# Self-Test: Mutations in a Minibinder Against UPF0145 Protein Rsph17025_2361

The target is UPF0145 protein Rsph17025_2361 from Cereibacter sphaeroides.

Target sequence: MIVTTTPSVEGHQIATYHGIVTGEAILGANVIRDLFAGITDFIGGRSGAYEKELGRARETALSEMEQAARAKGANAVVGVDLDYEVINNMLMVSASGTAVTIA

Starting binder, the first current lead: SVEEEEKAAIKELKTLIRSGRPKEAKKKVKKVLREVRKIVAKAKAEGKEDDEEVDAELLRKARLLMVMIEAYRKELRKVLKARAAANQ

Backbone model:
């Protein structure tokens, strides 16, 4: 399945719009506390722990979104956006996009 | 508001990077990282880990930091990509 932040997939036409799909992952305050207790100086993307924790959360959110798109019969998700929200004393990583069938 | 302050911080990072001052942009992100770490260290020292109000402050600052790191990295990649294309 193609997953992209762009509104379309270059070289393909959108045959069907299946609607909005989402996925979420939760990071508890304890996870955030442990993560930033160990981080000192790698804003440029070299922290193994930061990349692993955030990468896992992003992967979980994206995977859930993809499963929802497959359930609708889509073969791609376009206009994908990732966002962070604080809800109920947890950090939520959310993915959203439009499930489509491309030709 | 908090949302307006977040937008202003992101705009400032982008401006610094676009004007060839990425080290200054990184320093602003590092300042927020230090603030998050101070919250973590203080909570541990005072036995307030799992305190609802402390955790809420931690998560709000951590969210801001994550958004700033992403904006910093994204904007730097754009500038470097544009620079590479201009040198071809």
């Amino acid at each position: 399945m193609i997953v992209t932040t762009t509104p379309s997939v270059e070289g393909h036409q959108i045959a069907t719009y299946h609607g909005i799909v989402t996925g979420e992952a939760i990071l508890g305050a304890n996870v955030i506390r442990d993560l930033f207790a160990g981080i000192t100086d790698f804003i440029g993307g070299r922290s193994g722990a930061y990349e692993k924790e955030l990468g896992r959360a992003r992967e979980t959110a994206l995977s859930e979104m993809e499963q929802a798109a497959r359930a609708k019969g889509a073969n791609a998700v376009v206009g994908v956006d990732l966002d962070y929200e604080v809800i109920n004393n947890m950090l939520m990583v959310s993915a959203s996009g439009t499930a489509v069938t491309i030709a | 508001s908090v949302e307006e302050e977040e937008k202003a911080a992101i705009k400032e990072l982008k401006t610094l990077i676009r004007s060839g001052r990425p080290k200054e942009a990184k320093k602003k992100v590092k300042k927020v990282l230090r603030e998050v770490r101070k919250i973590v260290a203080k909570a541990k020292a005072e036995g307030k880990e799992d305190d609802e109000e402390v955790d809420a402050e931690l998560l709000r600052k951590a969210r801001l930091l994550m958004v700033m790191i992403e904006a910093y990295r994204k904007e730097l990649r754009k500038v470097l990509k544009a620079r590479a294309a201009a040198n071809q």

Structures and outcomes alike are computed: each effect is read from a predicted complex and judged at its interface, and nothing here is measured.

**Step 1.** Would Leu33Ala, Leu58Phe and Arg63Tyr together be a step backward for this binder?

Prediction: Yes, binding worsens by a large margin, and the current lead stays. In the lead, Leu33 on helix 2 packs on the target's Phe36 and Ile39, while Leu58 on helix 3 covers Ile32 and Arg33. Arg63, also on helix 3, hydrogen-bonds through its side chain to the backbone of the target's Tyr84 and lies along Glu85, Val86 and Leu91. The model can't place the mutant reliably, so its new contacts are unknown. Alanine's smaller side chain probably fills less space beside Phe36, but the three changes can't be separated.

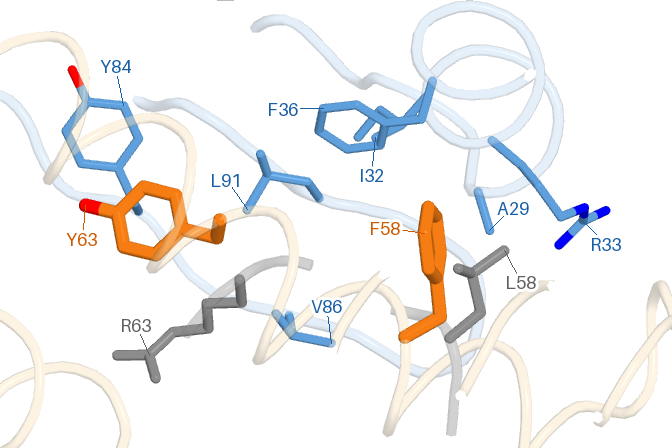
Close-up of Arg63Tyr and Leu58Phe, with the old side chains gray, the new ones orange, and target residues including Arg33, Tyr84 and Val86 blue. The close-ups each come from a single predicted structure, whose polar contacts are dashed; only those that persist from model to model count as bonds in the text.

**Step 2.** If the binder carried Lys30Glu, Leu58Ile and Tyr72Lys, would its binding to the target get stronger?

Prediction: No, it would weaken instead, and heavily; the current lead is kept. Lys30 on helix 2 and Tyr72 on helix 3 both pack on the target's Ile43, and Leu58 packs on Ile32 and Arg33. No trustworthy position emerges for the replacements. Tyr72Lys trades an aromatic ring for a charged chain beside greasy Ile43, which may hurt, though the contacts don't show which mutation matters most.

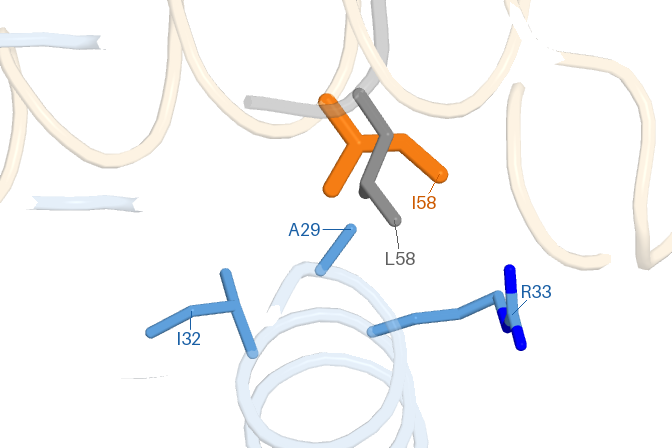
Close-up of Leu58Ile, with the target's Ala29, Ile32 and Arg33.

**Step 3.** Suppose someone swapped in Val29Phe, Glu70Val and Arg73Trp. Would that be an upgrade for binding?

Prediction: No, a large downgrade, so the lead doesn't change. Val29 on helix 2 packs on the target's Ile43. On helix 3, Glu70 forms a salt bridge with Arg58 and a hydrogen bond with Tyr84, while Arg73 pairs with Glu51 and hydrogen-bonds to the backbone of Ile43. The new pose is too uncertain to read. Valine and tryptophan carry no charge, so neither can replace the salt bridge at its position, a likely part of the loss.

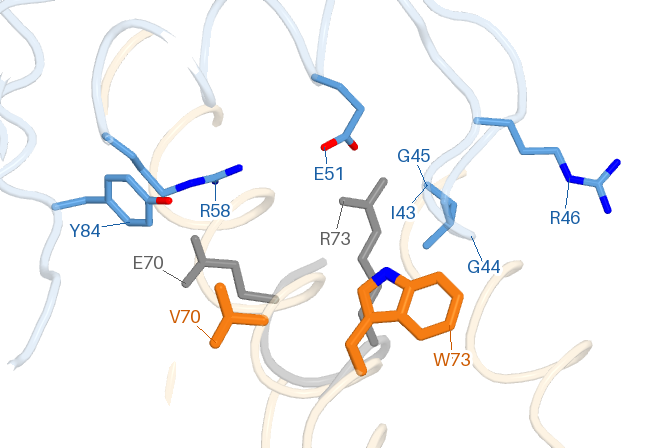
Close-up of Arg73Trp and Glu70Val, with the variant laid onto the earlier design's pose and the target's Ile43, Glu51, Arg58 and Tyr84 among the residues drawn.

**Step 4.** Would Val36Leu, Ala56Val and Leu65Glu be a step backward for this binder?

Prediction: Yes, binding becomes far worse, and the current lead remains. Leu36 on helix 2 still packs on the target's Phe36, as Val36 does. On helix 3, Ala56 has only a marginal contact with Asn89, and Val56 has none. Leu65 packs on Phe36, but Glu65 merely grazes Leu54. The whole pose shifts, and Lys26, Val29 and Lys30 all lose Ile43. Putting a charged side chain where leucine meets an aromatic ring is a plausible cause, not an isolated one.

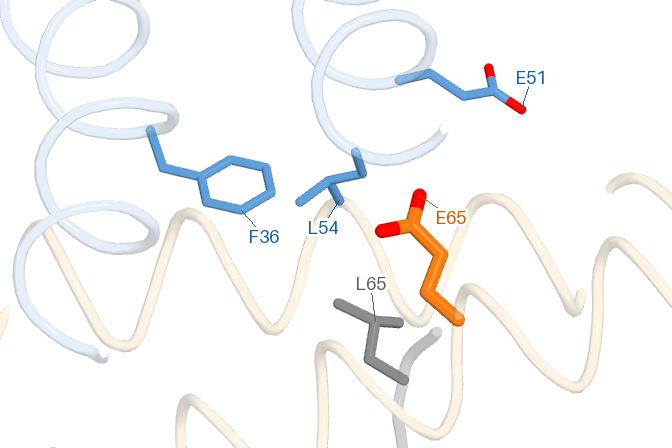
Close-up of Leu65Glu, with the target's Phe36, Glu51 and Leu54.

**Step 5.** If the binder carried Arg37Leu and Glu70Met, would its binding to the target get stronger?

Prediction: No, it would weaken greatly, leaving the lead in place. Arg37 on helix 2 uses its side chain to hydrogen-bond to the backbone of the target's Phe36, Ala37 and Ile39. Glu70 supplies the salt bridge to Arg58 and the hydrogen bond to Tyr84. Where the new side chains settle is unclear. Leucine can't make side-chain hydrogen bonds and methionine has no charge, so both mutations probably give up polar contacts.

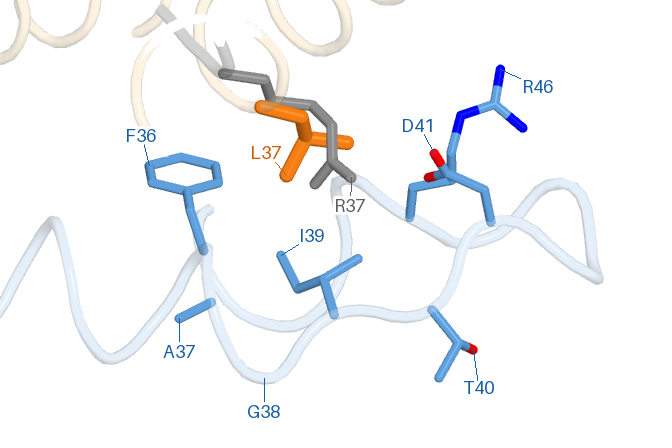
Close-up of Arg37Leu, with target residues including Phe36, Ala37 and Ile39.

**Step 6.** Suppose someone swapped in Lys26His, Leu59Met and Leu65Tyr. Would that be an upgrade for binding?

Prediction: No, a steep downgrade; the current lead stands. Lys26 on helix 2 packs on the target's Ile43, and Leu65 on helix 3 packs on Phe36. Leu59, on the same helix, touches Ala29, Ile32, Val86, Asn89 and Met90. The mutant's placement can't be relied on. All three replacements can still make nonpolar contact, so the lost contacts alone don't explain the size of the drop.

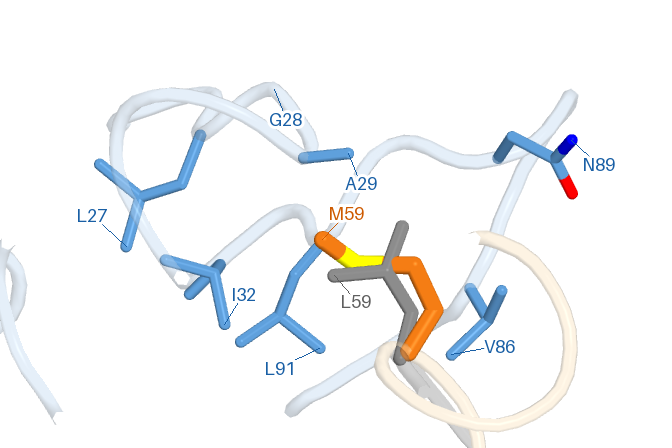
Close-up of Leu59Met, with target residues including Ala29, Ile32, Val86 and Asn89.

**Step 7.** Would Lys30Val and Tyr72Trp be a step backward for this binder?

Prediction: Yes, binding worsens sharply, and neither mutation is carried forward. Lys30 and Tyr72 both sit against the target's Ile43. Val30 moves to Phe42 instead, and Trp72 finds no lasting contact. Farther along helix 3, Ala62 and Met66 lose Phe36. Tryptophan is aromatic like tyrosine but bulkier, so size may be why it fails to settle here.

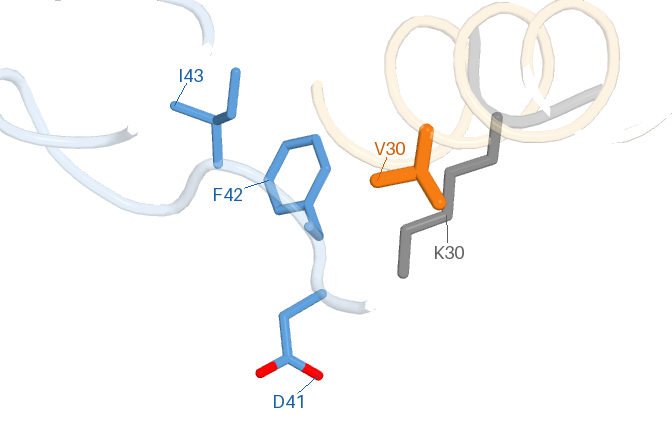
Close-up of Lys30Val, with the target's Asp41, Phe42 and Ile43.

**Step 8.** If the binder carried Val40Trp and Asp55Met, would its binding to the target get stronger?

Prediction: No, it would become much weaker, and the current lead is retained. Val40, on helix 2, packs on the target's Arg33 and Ala37. Asp55, on helix 3, packs on Ala29 and forms a salt bridge with Arg33. The model settles on no dependable arrangement for the pair. Methionine is uncharged, so the Asp55 salt bridge can't survive, which probably contributes.

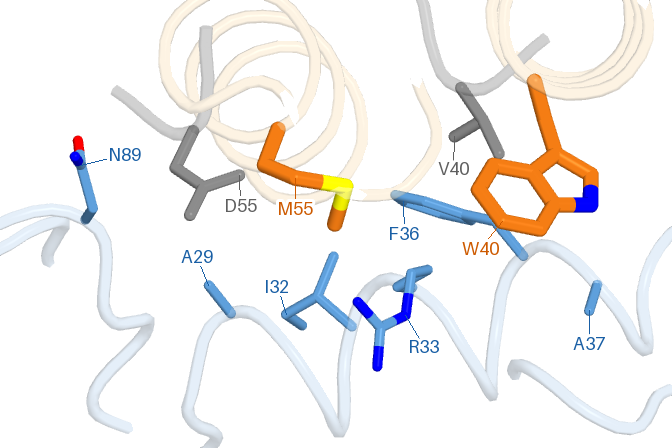
Close-up of Asp55Met and Val40Trp, with target residues including Ala29, Arg33 and Ala37.

**Step 9.** Suppose someone swapped in Val36Lys and Leu59Phe. Would that be an upgrade for binding?

Prediction: No, a large downgrade, with the lead unchanged. Val36 packs on the target's Phe36, and Leu59 reaches Ala29, Ile32, Val86, Asn89 and Met90. Neither new side chain gets a position worth interpreting. Lysine brings charge to a spot where valine made a nonpolar contact, and phenylalanine is bulkier than leucine; either could be at fault.

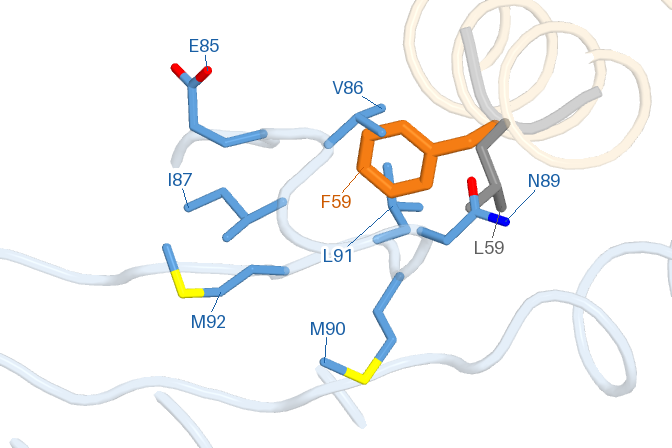
Close-up of Leu59Phe, with the variant laid onto the earlier design's pose and the target's Val86, Asn89 and Met90 among the residues drawn.

**Step 10.** Would Ile17Leu, Leu33Met and Asp55Lys be a step backward for this binder?

Prediction: Yes, a big one, and the current lead holds. Ile17 on helix 1 has no steady contact with the target, whereas Leu33 packs on Phe36 and Ile39. Asp55 packs on Ala29 and pairs with Arg33. The mutant's contacts can't be judged. Asp55Lys sets a positive charge near the target's positive Arg33, so repulsion is a reasonable suspect.

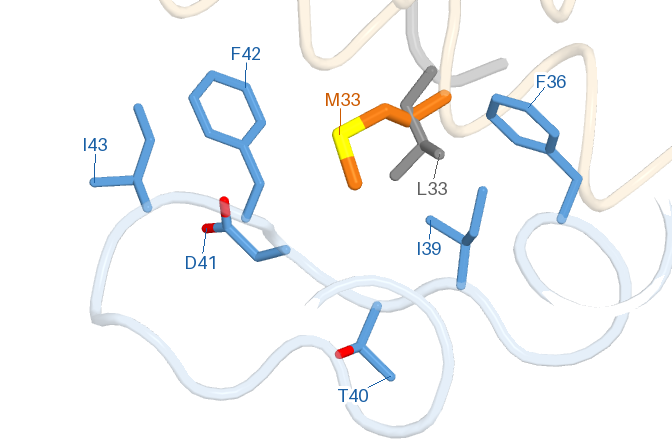
Close-up of Leu33Met, with target residues including Phe36, Ile39 and Phe42.

**Step 11.** If the binder carried Asp50Tyr and Leu59Thr, would its binding to the target get stronger?

Prediction: No, it would weaken by a wide margin, so the lead is kept. Asp50, in the loop before helix 3, forms a salt bridge with the target's Arg33. Leu59 packs on Ala29, Ile32, Val86, Asn89 and Met90. The new interface isn't modelled with any certainty. Threonine is smaller and more polar than leucine, which likely suits this largely nonpolar patch less well.

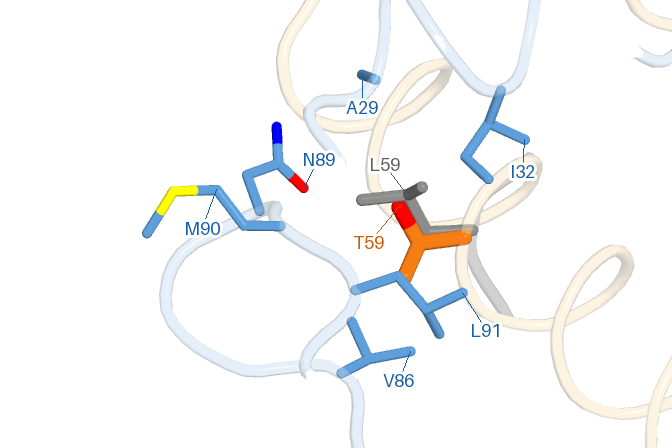
Close-up of Leu59Thr, with the variant laid onto the earlier design's pose and the target's Ala29, Ile32, Val86 and Met90 among the residues drawn.

**Step 12.** Suppose someone swapped in Glu52Leu and Ile69Tyr. Would that be an upgrade for binding?

Prediction: No, a severe downgrade; the current lead continues. Both positions are on helix 3. Glu52 hydrogen-bonds to the target's Asn89 through its own backbone, not its side chain, and Ile69 packs on Tyr50. No firm placement is available for the pair, and the old contacts don't explain why the fall is so large.

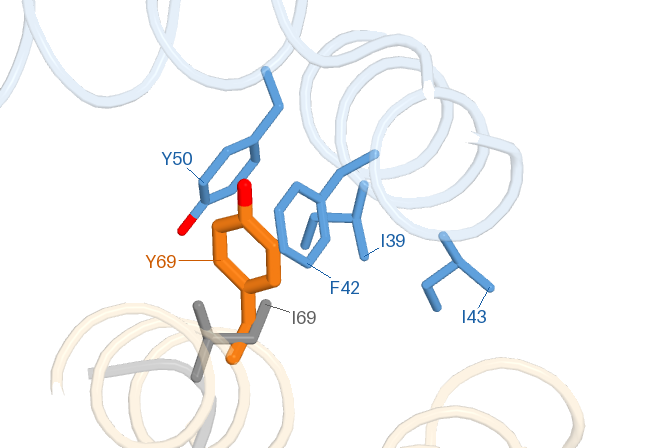
Close-up of Ile69Tyr, with the target's Ile39, Phe42, Ile43 and Tyr50.

**Step 13.** Would Val40Asp, Glu49Asp and Ile69Leu be a step backward for this binder?

Prediction: Yes, binding is much worse, and the lead survives. Val40 packs on the target's Arg33 and Ala37, Glu49 in the loop packs on and pairs with Arg33, and Ile69 packs on Tyr50. The mutant's pose is left unresolved. Glu49Asp and Ile69Leu are mild changes, so Val40Asp, which replaces a nonpolar side chain with a charged one, is the likelier culprit, though untested alone.

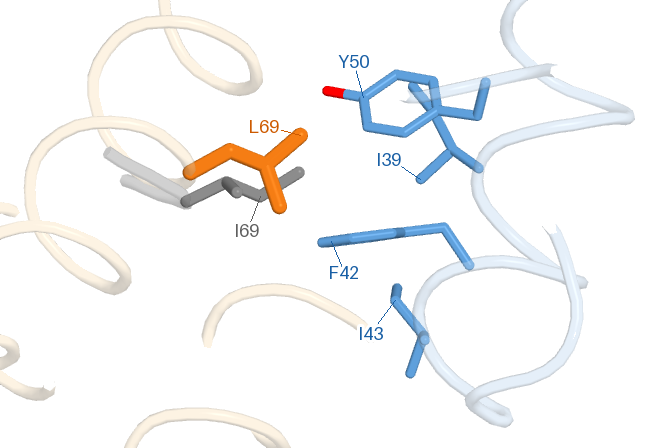
Close-up of Ile69Leu, with the target's Ile39, Phe42, Ile43 and Tyr50.

**Step 14.** If the binder carried Glu49Arg and Leu59Phe, would its binding to the target get stronger?

Prediction: No, it would lose a great deal, and the current lead stays put. Glu49 forms a salt bridge with the target's Arg33, and Leu59 packs across Ala29, Ile32, Val86, Asn89 and Met90. Again, the replacements can't be located with confidence. Arg49 would put like charges near each other, a probable penalty, but Leu59Phe may share the blame.

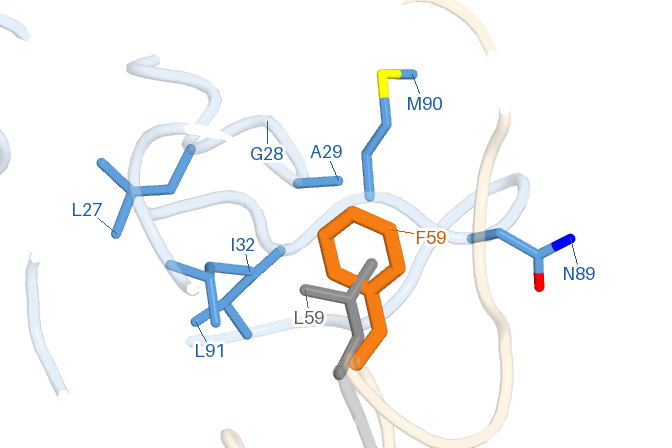
Close-up of Leu59Phe, with target residues including Ala29, Ile32, Asn89 and Met90.

**Step 15.** Suppose someone swapped in Ser19Ala and Glu70Asp. Would that be an upgrade for binding?

Prediction: Yes, a clear upgrade, and both mutations carry forward in a new current lead. Position 19 on helix 1 has no steady target contact before or after. Asp70 keeps everything Glu70 had: the salt bridge with the target's Arg58, and the hydrogen bond and packing with Tyr84. Retained negative charge explains why those contacts persist, but not why the design improves, especially as Arg63 loses Leu91 and Met66 loses Phe36.

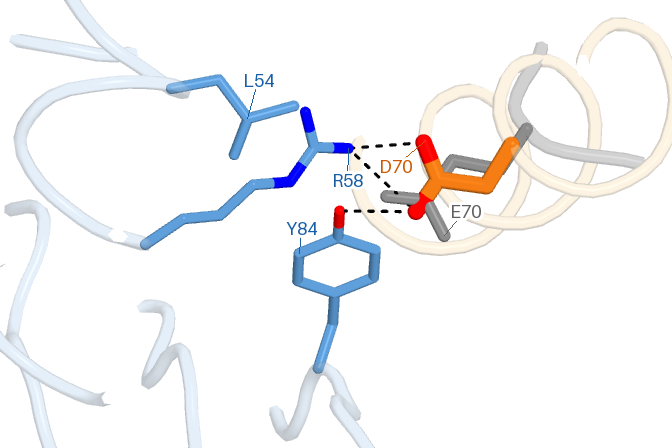
Close-up of Glu70Asp, with the target's Leu54, Arg58 and Tyr84.

**Step 16.** Would Val2Pro, Glu52Tyr and Met66Leu be a step backward for this binder?

Prediction: No, a clear step forward, and all three join the current lead. Position 2 on helix 1 makes no steady target contact either way. Tyr52 keeps the backbone hydrogen bond to the target's Asn89 and now packs on it too. Leu66 still packs on Tyr50, Leu54 and Tyr84 but gives up Leu91, and Val67 loses Tyr84. Tyrosine's larger side chain may account for the added packing; its share of the gain isn't isolated.

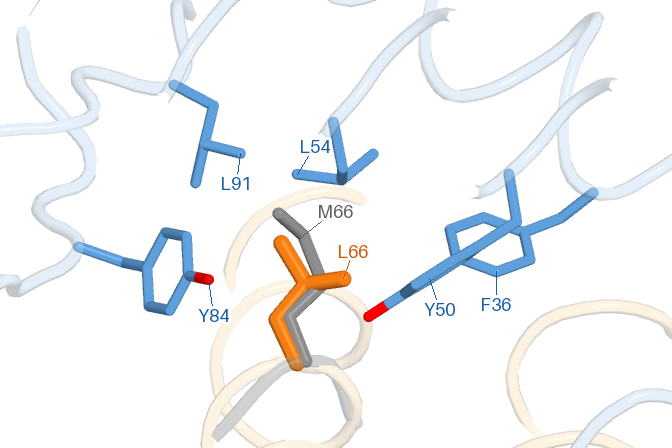
Close-up of Met66Leu, with the target's Phe36, Tyr50, Leu54, Tyr84 and Leu91.

**Step 17.** If the binder carried Arg37Met and Arg73Asn, would its binding to the target get stronger?

Prediction: No, it would weaken severely, so the current lead is unchanged. Met37 packs on the target's Phe36 and Ala37 but loses Arg37's hydrogen bonds to the backbone of Phe36, Ala37 and Ile39. Asn73 exchanges a salt bridge with Glu51 for a hydrogen bond to the backbone of Phe42. Elsewhere, Val29 loses Ile43, Leu33 loses Phe42 and Glu49 loses its salt bridge with Arg33. Removing two positive charges probably costs more than the new contacts return.

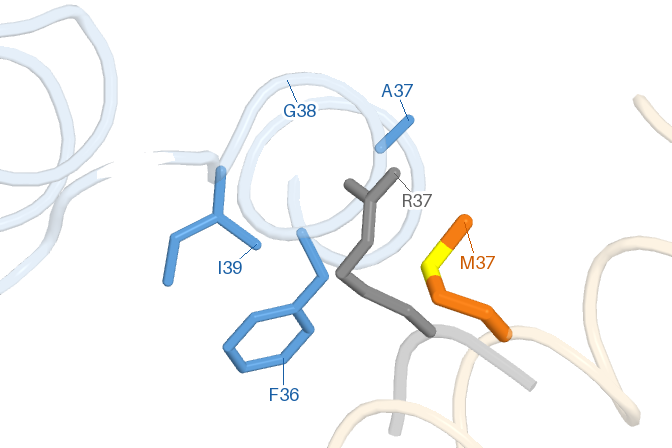
Close-up of Arg37Met, with the target's Phe36, Ala37, Gly38 and Ile39.

**Step 18.** Suppose someone swapped in Val36Thr, Arg37Tyr and Asp50Lys. Would that be an upgrade for binding?

Prediction: No, a very large downgrade, and the lead remains as it was. Val36 packs on the target's Phe36, Arg37 hydrogen-bonds to the nearby backbone, and Asp50 pairs with Arg33. What replaces these contacts can't be told from the model. Asp50Lys turns an attraction to Arg33 into a likely repulsion, though all three changes arrive together.

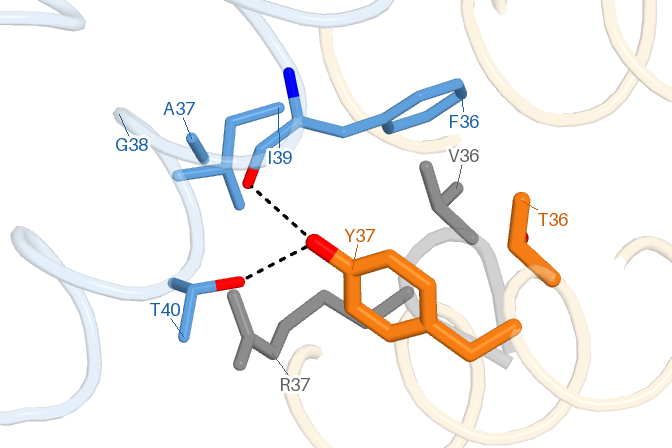
Close-up of Arg37Tyr and Val36Thr, with target residues including Phe36, Ala37 and Ile39.

**Step 19.** Would Arg37Asn and Tyr72Gln be a step backward for this binder?

Prediction: Yes, binding worsens plainly, and the current lead is kept. Asn37 only brushes the target's Phe36 and Phe42, and Gln72 has no steady contact where Tyr72 packed on Ile43. The pose shifts: Lys26 and Val29 lose Ile43, and Glu49 loses its salt bridge with Arg33. There are gains, with Leu33 on Tyr50, Leu65 on Leu54 and a hydrogen bond from Glu49's backbone to Arg33, but they don't make up the difference. Asparagine's shorter, uncharged side chain is a likely reason for the weaker hold at position 37.

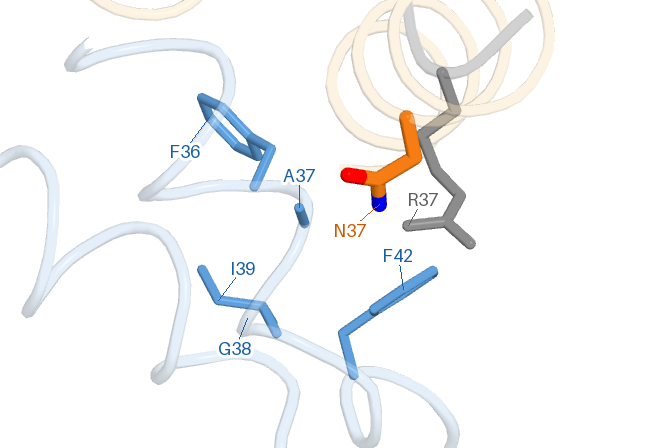
Close-up of Arg37Asn, with the target's Phe36, Ala37, Gly38, Ile39 and Phe42.

The best design overall is the one from step 16, carrying Val2Pro, Ser19Ala, Glu52Tyr, Met66Leu and Glu70Asp. It is predicted to be far better than the starting binder.

Final binder: SPEEEEKAAIKELKTLIRAGRPKEAKKKVKKVLREVRKIVAKAKAEGKEDDYEVDAELLRKARLLLVMIDAYRKELRKVLKARAAANQ

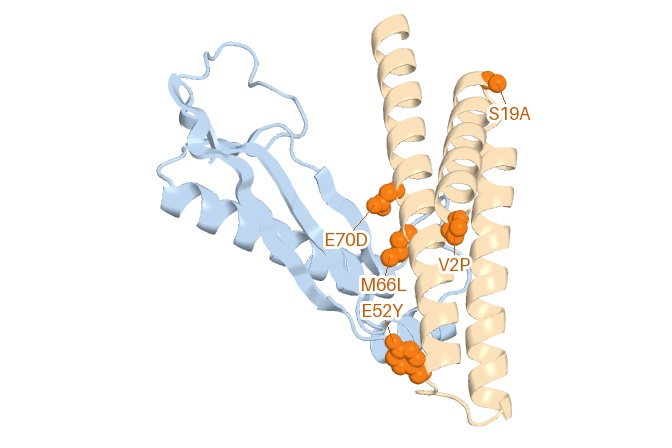
The whole final complex, with the target pale blue, the binder pale orange, and the side chains that differ from the start shown as orange spheres.

## What this target wants from a binder

The predictions favor a nonpolar core on helices 2 and 3. Leu33, Val36 and Leu65 meet the target's Phe36, while Leu58 and Leu59 cover the patch around Ile32. Every set that altered one of these positions lost, including sets with nonpolar replacements, so keeping the original residues is the safer choice. At position 66, leucine is accepted in place of methionine.

Around that core, charge should complement the target. Glu49, Asp50 and Asp55 face Arg33, and neutral or positive replacements there appear only in losing sets. Position 70 wants an acid for Arg58 and Tyr84: aspartate appears in a winning set, valine and methionine in losing ones. Arg73 pairs with Glu51. Arg37 deserves particular care, since leucine, methionine, tyrosine and asparagine all accompany losses.

Tyr72 is best left as an aromatic partner for Ile43, though not enlarged to tryptophan. At position 52, where the backbone makes the hydrogen bond to Asn89, tyrosine can add packing.

Avoid charge in the nonpolar core, positive charge facing Arg33, and the loss of Arg37. Because every step combined mutations, these lessons describe patterns, not the proven effect of any single change.